Client: What is the target, and where does the binder sit?

Consultant: It is a bacteriocin immunity protein from Latilactobacillus. The site spans helices and loops, with exposed aromatic side chains beside a few charged ones.

Client: Here is the target: MTNQEIAKENIHTLYNSLMAHPDKSNALLDITDVLSQVYLTLETAKNPEVLVNRLANYIYSVGFGKIHLNKSEEQLLIDLGAYGQRAGWNGVYRGDCTSKAEFFNYSDARKYARV

And the starting minibinder, 94 residues long: SEEEKKREVLRRARRLERKLERYIEETKEEIKKSDKKEELKQALDIFEIILAKVQKIIRRLEKLEGYDSIPSLEVHQLRMLAALFREVRLEIIN

Structure prediction before any mutation:
């Protein structure tokens, strides 16, 4: 399998694992929405390594202090971060990766922040 | 204990912060002397972005009380930031 195919499988596995959590906080649901969107768009992304780098940082930033990852979920996030690290300098961005909208177009705006 | 793990993560983050601050100042001085100003300015910009992200981790940890998953996730994030820092340092040598 290619590194991209492995990353796509890891996204799918992390999504399913998080969806199995009994408590569906807003942060958890925002994270699973973004995982689903990246899963669907990864193969057509102009720079999939940058996209996955943003995904990993999003999960960290939004989930910090709000969700608990078990050890397998932590390893999946670590592996996604390692894939995204391949972007190197191209993965560097200013500001916080806390906006769900960065992963969607305006026609999907109803999936943005869950208040 | 989780408080001991939190304090350890804070120490690691502050150590990385101090190293970044030192390298930022050294890079500013090297820019004044070097023929490779554009490359060094690009690296400086990246070091400052990494520093800002490390400082955000520190602020988040200082505000939080006793969460189970924080030490593992924070350690990983710091390792990734440290690895990016090392990668950029190595590239400006070449």
């Amino acid at each position: 399998m290619t590194n991209q195919e492995i990353a796509k499988e890891n996204i799918h596995t992390l999504y399913n694992s998080l969806m199995a959590h009994p408590d569906k906080s807003n942060a958890l649901l925002d994270i699973t929405d973004v995982l689903s969107q990246v899963y669907l768009t990864l193969e057509t992304a102009k720079n999939p390594e940058v996209l996955v780098n943003r995904l990993a940082n999003y999960i960290y930033s939004v989930g910090f202090g709000k969700i608990h990852l078990n050890k397998s979920e932590e390893q999946l996030l670590i592996d996604l971060g390692a894939y995204g690290q391949r972007a190197g300098w191209n993965g560097v961005y200013r500001g916080d990766c806390t906006s769900k909208a960065e992963f969607f177009n305006y026609s999907d705006a109803r999936k943005y922040a869950r208040v | 204990s989780e408080e001991e793990k939190k304090r350890e993560v804070l120490r690691r983050a502050r150590r990385l912060e101090r190293k970044l601050e030192r390298y930022i100042e050294e890079t500013k001085e090297e820019i004044k002397k070097s023929d490779k100003k554009e490359e060094l300015k690009q690296a400086l910009d990246i070091f400052e972005i990494i520093l800002a992200k490390v400082q955000k981790i520190i602020r988040r940890l200082e505000k939080l009380e006793g969460y189970d998953s924080i030490p593992s996730l924070e350690v990983h994030q710091l390792r990734m930031l440290a690895a990016l820092f090392r990668e950029v340092r190595l590239e400006i040598i070449n």

What holds them together?

Consultant: Binder helix 2 lays I46 and I49 against target V92, while its D45 and K56 form salt bridges with target R94 and D96. Helix 3 covers target Y60, F64, Q85 and W89. Every structure and outcome here is a model's prediction, with no laboratory measurement behind it. Each variant is built on and compared with the template, the best design so far.

Client: What does the binder swap L81E do to target engagement?

Consultant: Engagement is predicted to weaken. Binder L81, in helix 3, has no stable contact with the target, so contacts don't explain why the variant lacks a reliable placement.

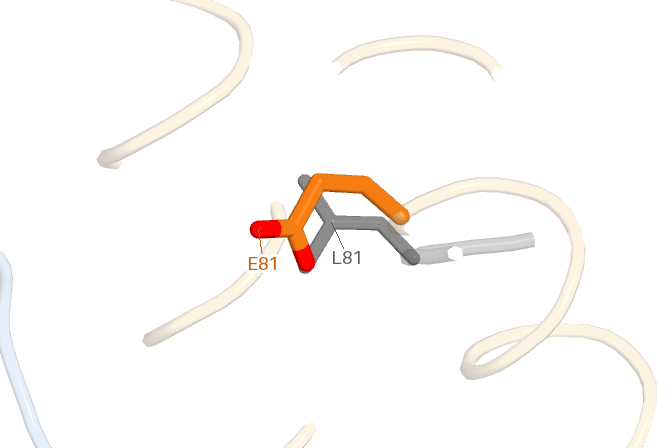
L81E, with the old side chain gray and the new orange; target residues, blue elsewhere, are too distant to draw. The close-ups each come from a single predicted structure, whose polar contacts are dashed; only those that persist from model to model count as bonds in the text.

Client: Does V88W tend to improve or spoil binding?

Consultant: It tends to spoil predicted binding. Binder V88 rests against target W89, and with tryptophan the docking becomes uncertain. A second bulky ring may not fit there.

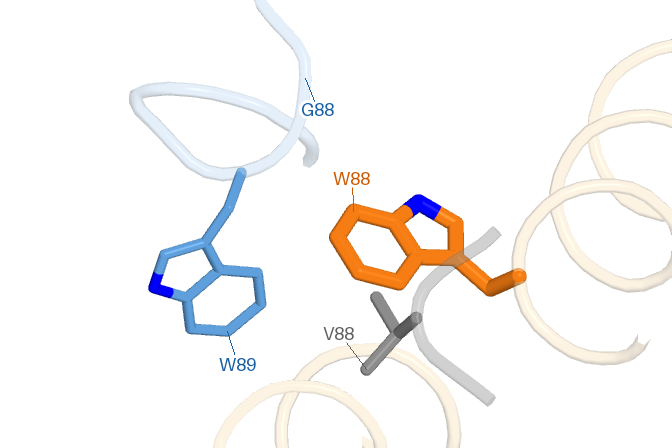
V88W beside target G88 and W89.

Client: Does K53N/A83G/L84I tighten or loosen the modelled complex?

Consultant: It loosens it greatly, leaving no dependable arrangement. In the template, K53 hydrogen-bonds to the backbone of target Y93 and G95, A83 grazes target Q85, and L84 meets target V92. Asparagine may fall short and glycine may destabilize the helix, but no swap is isolated.

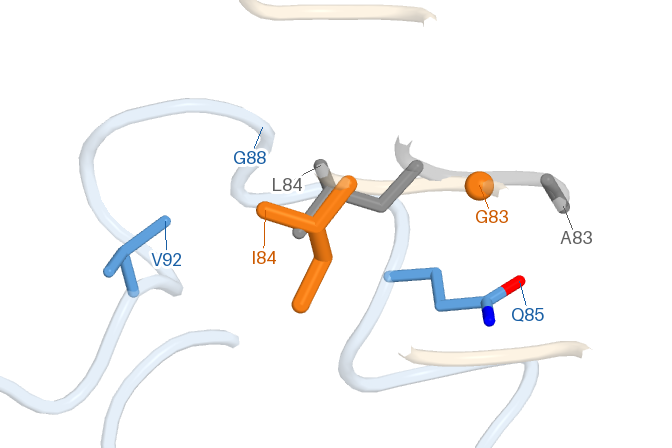
L84I and A83G with target Q85, G88 and V92.

Client: Is binding worse or better with E74R?

Consultant: Neither; the prediction is about unchanged. Binder E74 hydrogen-bonds to target Y60 and lies against both that ring and target F64. Arginine keeps only the F64 contact, suggesting that the bond is dispensable.

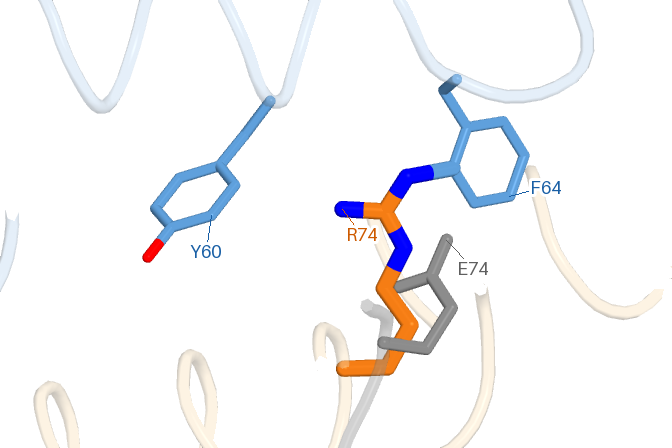
E74R with target Y60 and F64.

Client: After H76W/E87S/E91L, does the binder attach better?

Consultant: No, it is predicted to attach less well, with no settled position. Binder H76 leans on target I78, E87 skims target G88, and E91 hydrogen-bonds to target W89. Leucine cannot make that bond, though any of the swaps could be responsible.

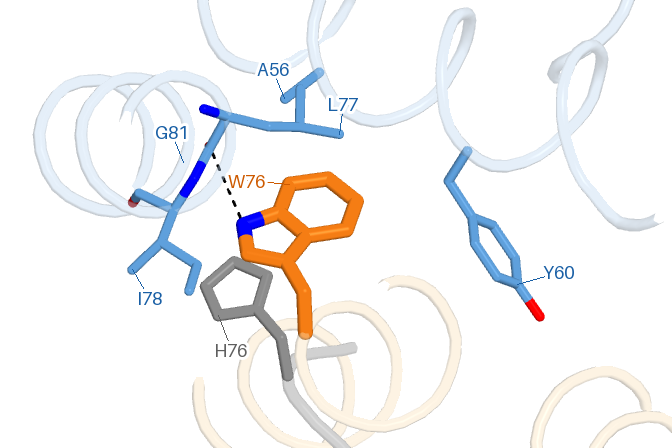
H76W with target Y60, L77 and I78.

Client: What follows for engagement from H76N?

Consultant: Probably no change, by the prediction. Asparagine still touches target I78 and adds a hydrogen bond to target Y60. Binder K53 and E91 lose theirs to target Y93 and W89, perhaps offsetting the gain. The template keeps H76.

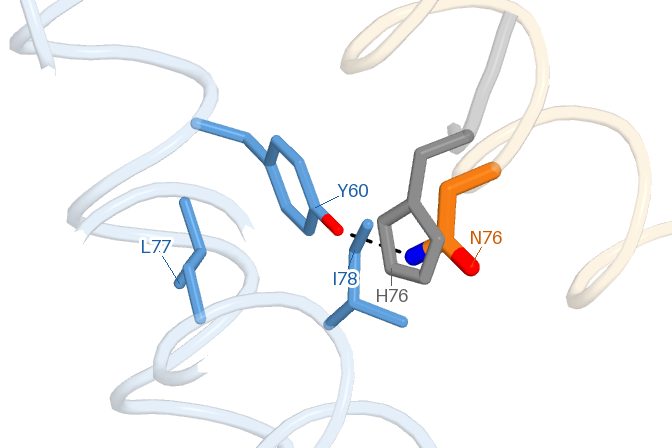
H76N with target Y60, L77 and I78.

Client: Does I49M/K53L/H76N improve or spoil binding?

Consultant: It spoils predicted binding badly, and the binder's placement becomes doubtful. Binder I49 normally sits against target V92 and R94, and leucine cannot supply K53's hydrogen bonds to the target backbone. Since H76N alone is tolerated, suspicion falls on the other swaps or the combination.

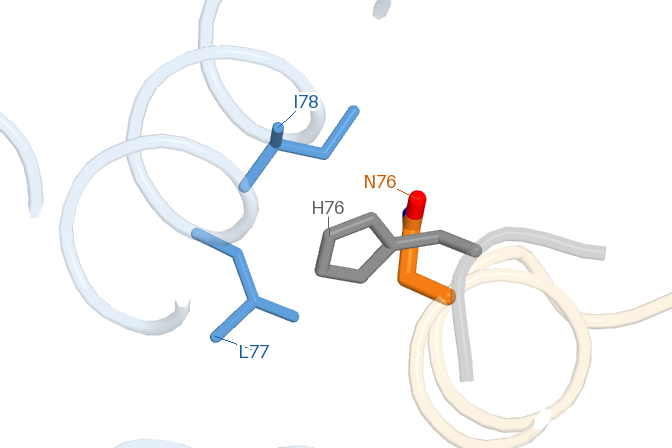
H76N, overlaid on the template's pose, with target L77 and I78.

Client: In the model, does L64Y tighten or loosen the complex?

Consultant: Neither. This binder loop residue touches target F64, and the larger tyrosine also reaches target G65, while binder E91 loses its hydrogen bond to target W89. The extra reach brings no net gain, so L64 stays.

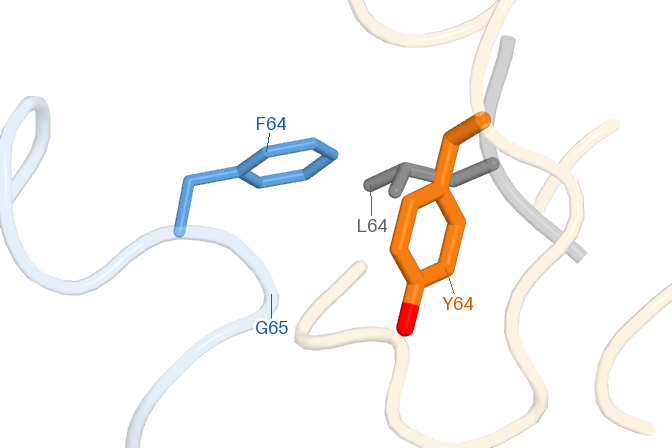
L64Y with target F64 and G65.

Client: Is binding worse or better with A43I/L73Q/I92K?

Consultant: Far worse in the prediction, with no trustworthy docking. Binder L73 lies on target Y60, while A43 and I92 brush target W89. Making two hydrophobic positions polar may cost packing, and isoleucine may crowd that tryptophan; the effects can't be separated.

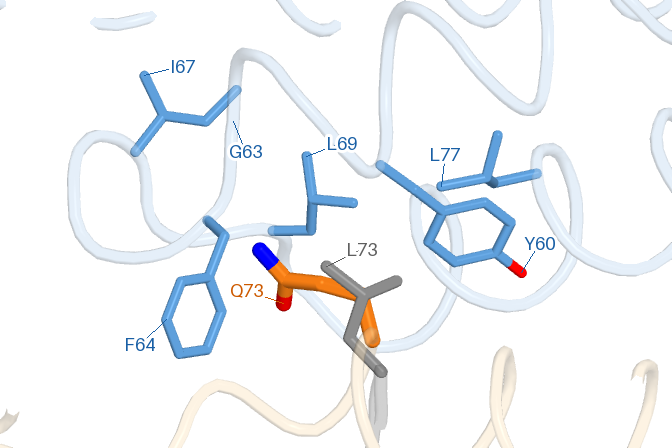
L73Q with target Y60, F64, I67 and L69.

Client: Does the binder attach better after K53Y?

Consultant: No, weaker attachment is expected, and the pose is uncertain. Lysine's flexible chain brings an amine to the backbone of target Y93 and G95, which a rigid ring probably cannot imitate. Losing that amine also fits the variants containing K53N and K53L.

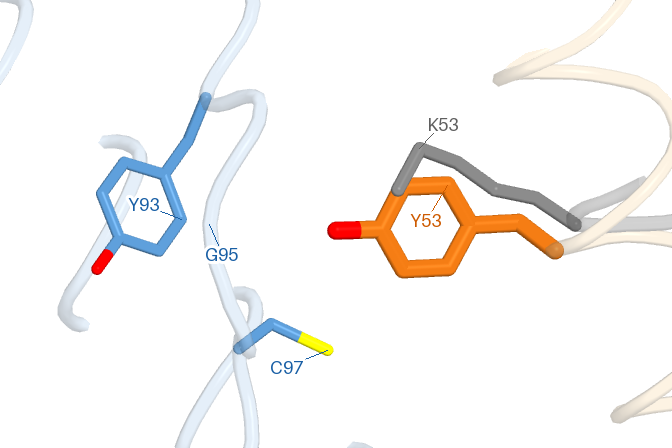
K53Y with target Y93, G95 and C97.

Client: Predict the consequence of Y67T/L73M/M80T for engagement.

Consultant: Much weaker computed engagement, without a clear binding position. Binder Y67 grazes target G65, L73 meets target Y60, and M80 lies across target G81 and Q85, with a backbone hydrogen bond to the latter. Threonine is shorter than methionine and suits helices less, which is one possible cause among several.

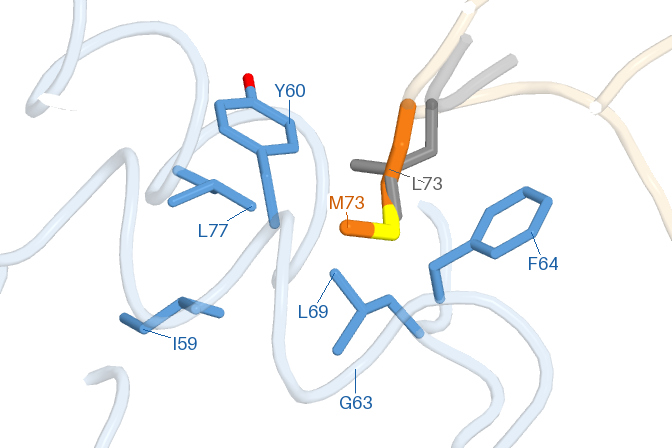
L73M with target I59, Y60, F64 and L77.

Client: Does I46V tend to help or harm binding?

Consultant: It seems to do neither in the model. Valine keeps isoleucine's contacts with target W89 and V92, so a slightly smaller hydrophobic side chain apparently suffices. The template remains the starting design.

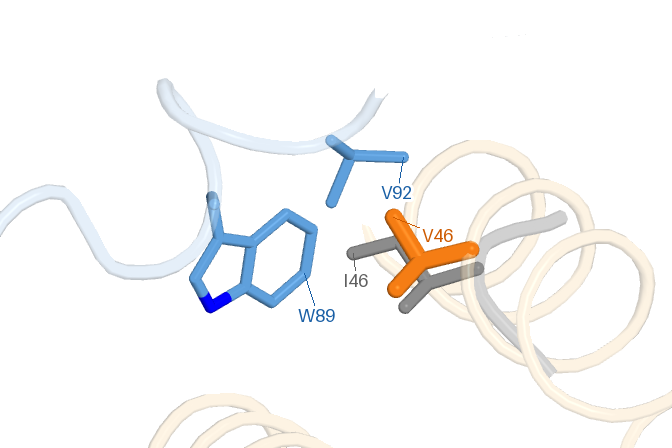
I46V with target W89 and V92.

Client: Does Q77Y tighten or loosen the computed complex?

Consultant: It tightens it, and this variant becomes the template. Binder Q77 rests on target Y60; tyrosine keeps that contact and also meets and hydrogen-bonds to target N57. Binder A43 settles against target W89 too. A ring with a polar tip seems to suit this spot, even though binder K53, K56 and E91 lose polar links to target Y93, D96 and W89, respectively.

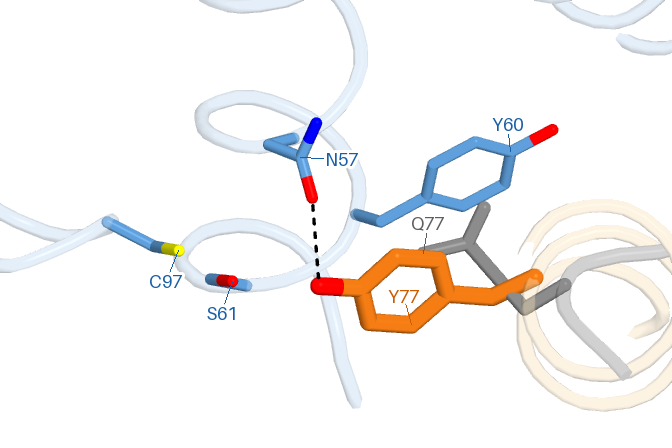
Q77Y with target N57, Y60 and S61.

Client: Is binding worse or better with Y77L/V88L/I92M?

Consultant: Predicted binding is far worse, and no convincing arrangement emerges. Leucine lacks the ring and hydroxyl that binder Y77 offers target Y60 and N57. Binder V88 and I92 both contact target W89 in this template, so those swaps may share the blame.

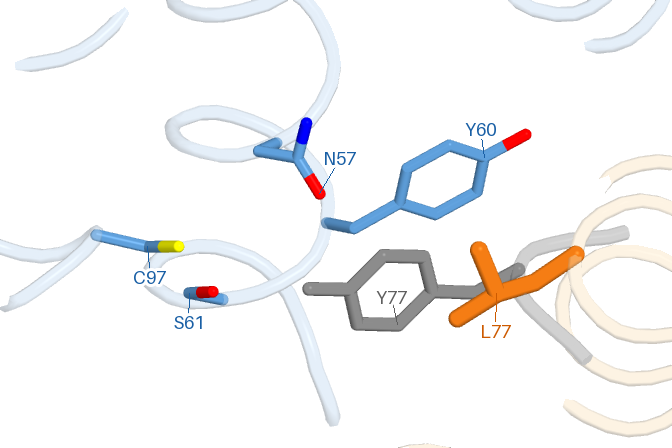
Y77L with target N57, Y60 and S61.

Client: After R60Q/S72T/E87A, does the binder attach better?

Consultant: No, about as before in the model, so the template stands. Binder positions 60 and 72 lose hydrogen bonds to the target's S61 backbone and E74, but touch target F64 and E74. Position 87 gives up only glancing contacts, and binder Y67 now rests on target G65. Those hydrogen bonds appear nonessential.

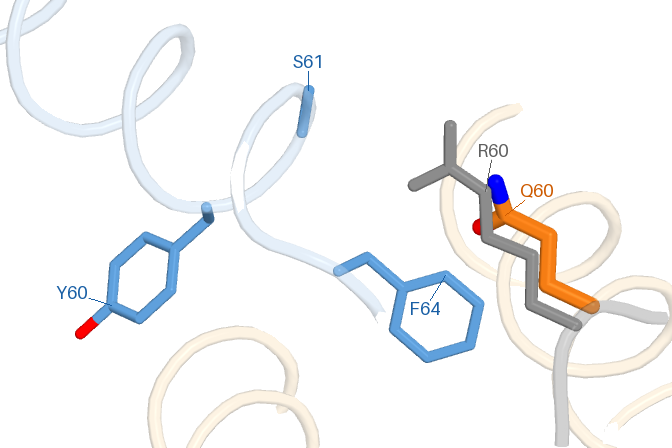
R60Q with target Y60, S61 and F64.

Client: What does E74H/H76W/L81E do to engagement?

Consultant: Much stronger engagement is predicted, making this the template. The binder shifts: its residue 74 moves from target F64 to Y60, residue 76 leaves target Y60 and I78 with no lasting replacement, and E81 just reaches target Q85. Binder K53 and K56 regain their links to target Y93 and D96, while A43 loses its packing and S72 and M80 their hydrogen bonds.

L81E is unfavorable alone, and H76W appears in an earlier unfavorable group, so the gain may depend on the combination, on binder Y77, or on the new pose. No single swap can take the credit.

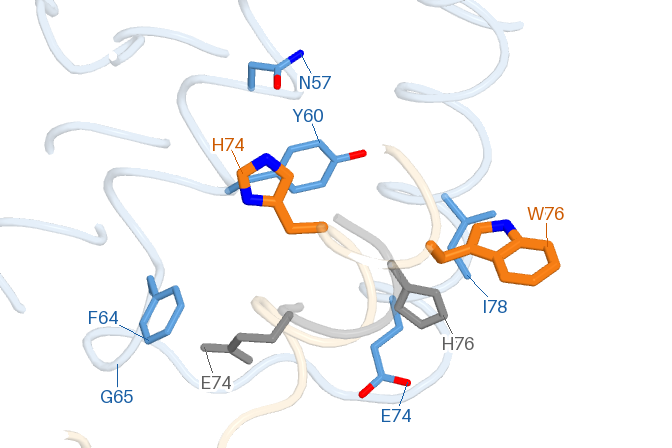
H76W and E74H with target N57, Y60, F64 and I78.

Client: Which design is best overall?

Consultant: The one carrying E74H/H76W/Q77Y/L81E. It is predicted to bind far better than the start, with a confidently modelled interface.

Its sequence is: SEEEKKREVLRRARRLERKLERYIEETKEEIKKSDKKEELKQALDIFEIILAKVQKIIRRLEKLEGYDSIPSLHVWYLRMEAALFREVRLEIIN

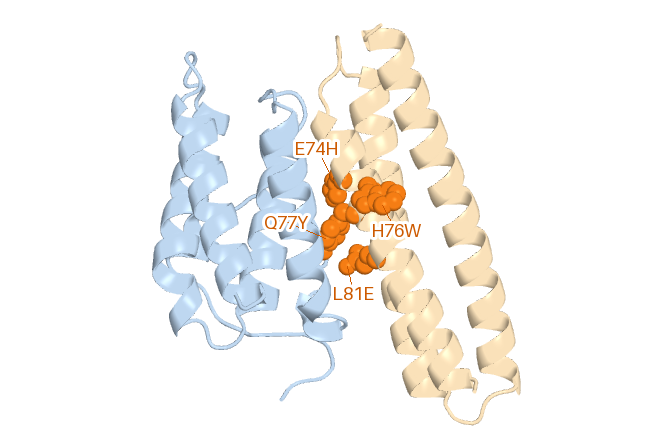
The whole final complex, with the target pale blue, the binder pale orange and the side chains that differ from the start as orange spheres.

Client: What does this target want from a binder?

Consultant: The predictions favor tyrosine at binder position 77, the only swap that helps on its own. In the final pose it lies against target Y60 and hydrogen-bonds to target N53 and N57. Nearby, binder H74 meets target Y60, while hydrophobic I70 and L73 cover the target patch containing F64, L77 and I78. Keep H74, W76 and E81 together, since their benefit appears only as a set.

Around target W89 and V92, the predictions favor hydrophobic side chains at binder 46, 49, 85 and 88, with valine sufficient at 46. Along the adjoining target loop, binder K53 bonds to the backbone, and D45 and K56 complement target R94 and D96, though neither salt bridge is tested directly.

They disfavor replacing binder K53 or putting a bulky ring at 88. Replacing L73 also looks risky, but that evidence comes only from combined swaps.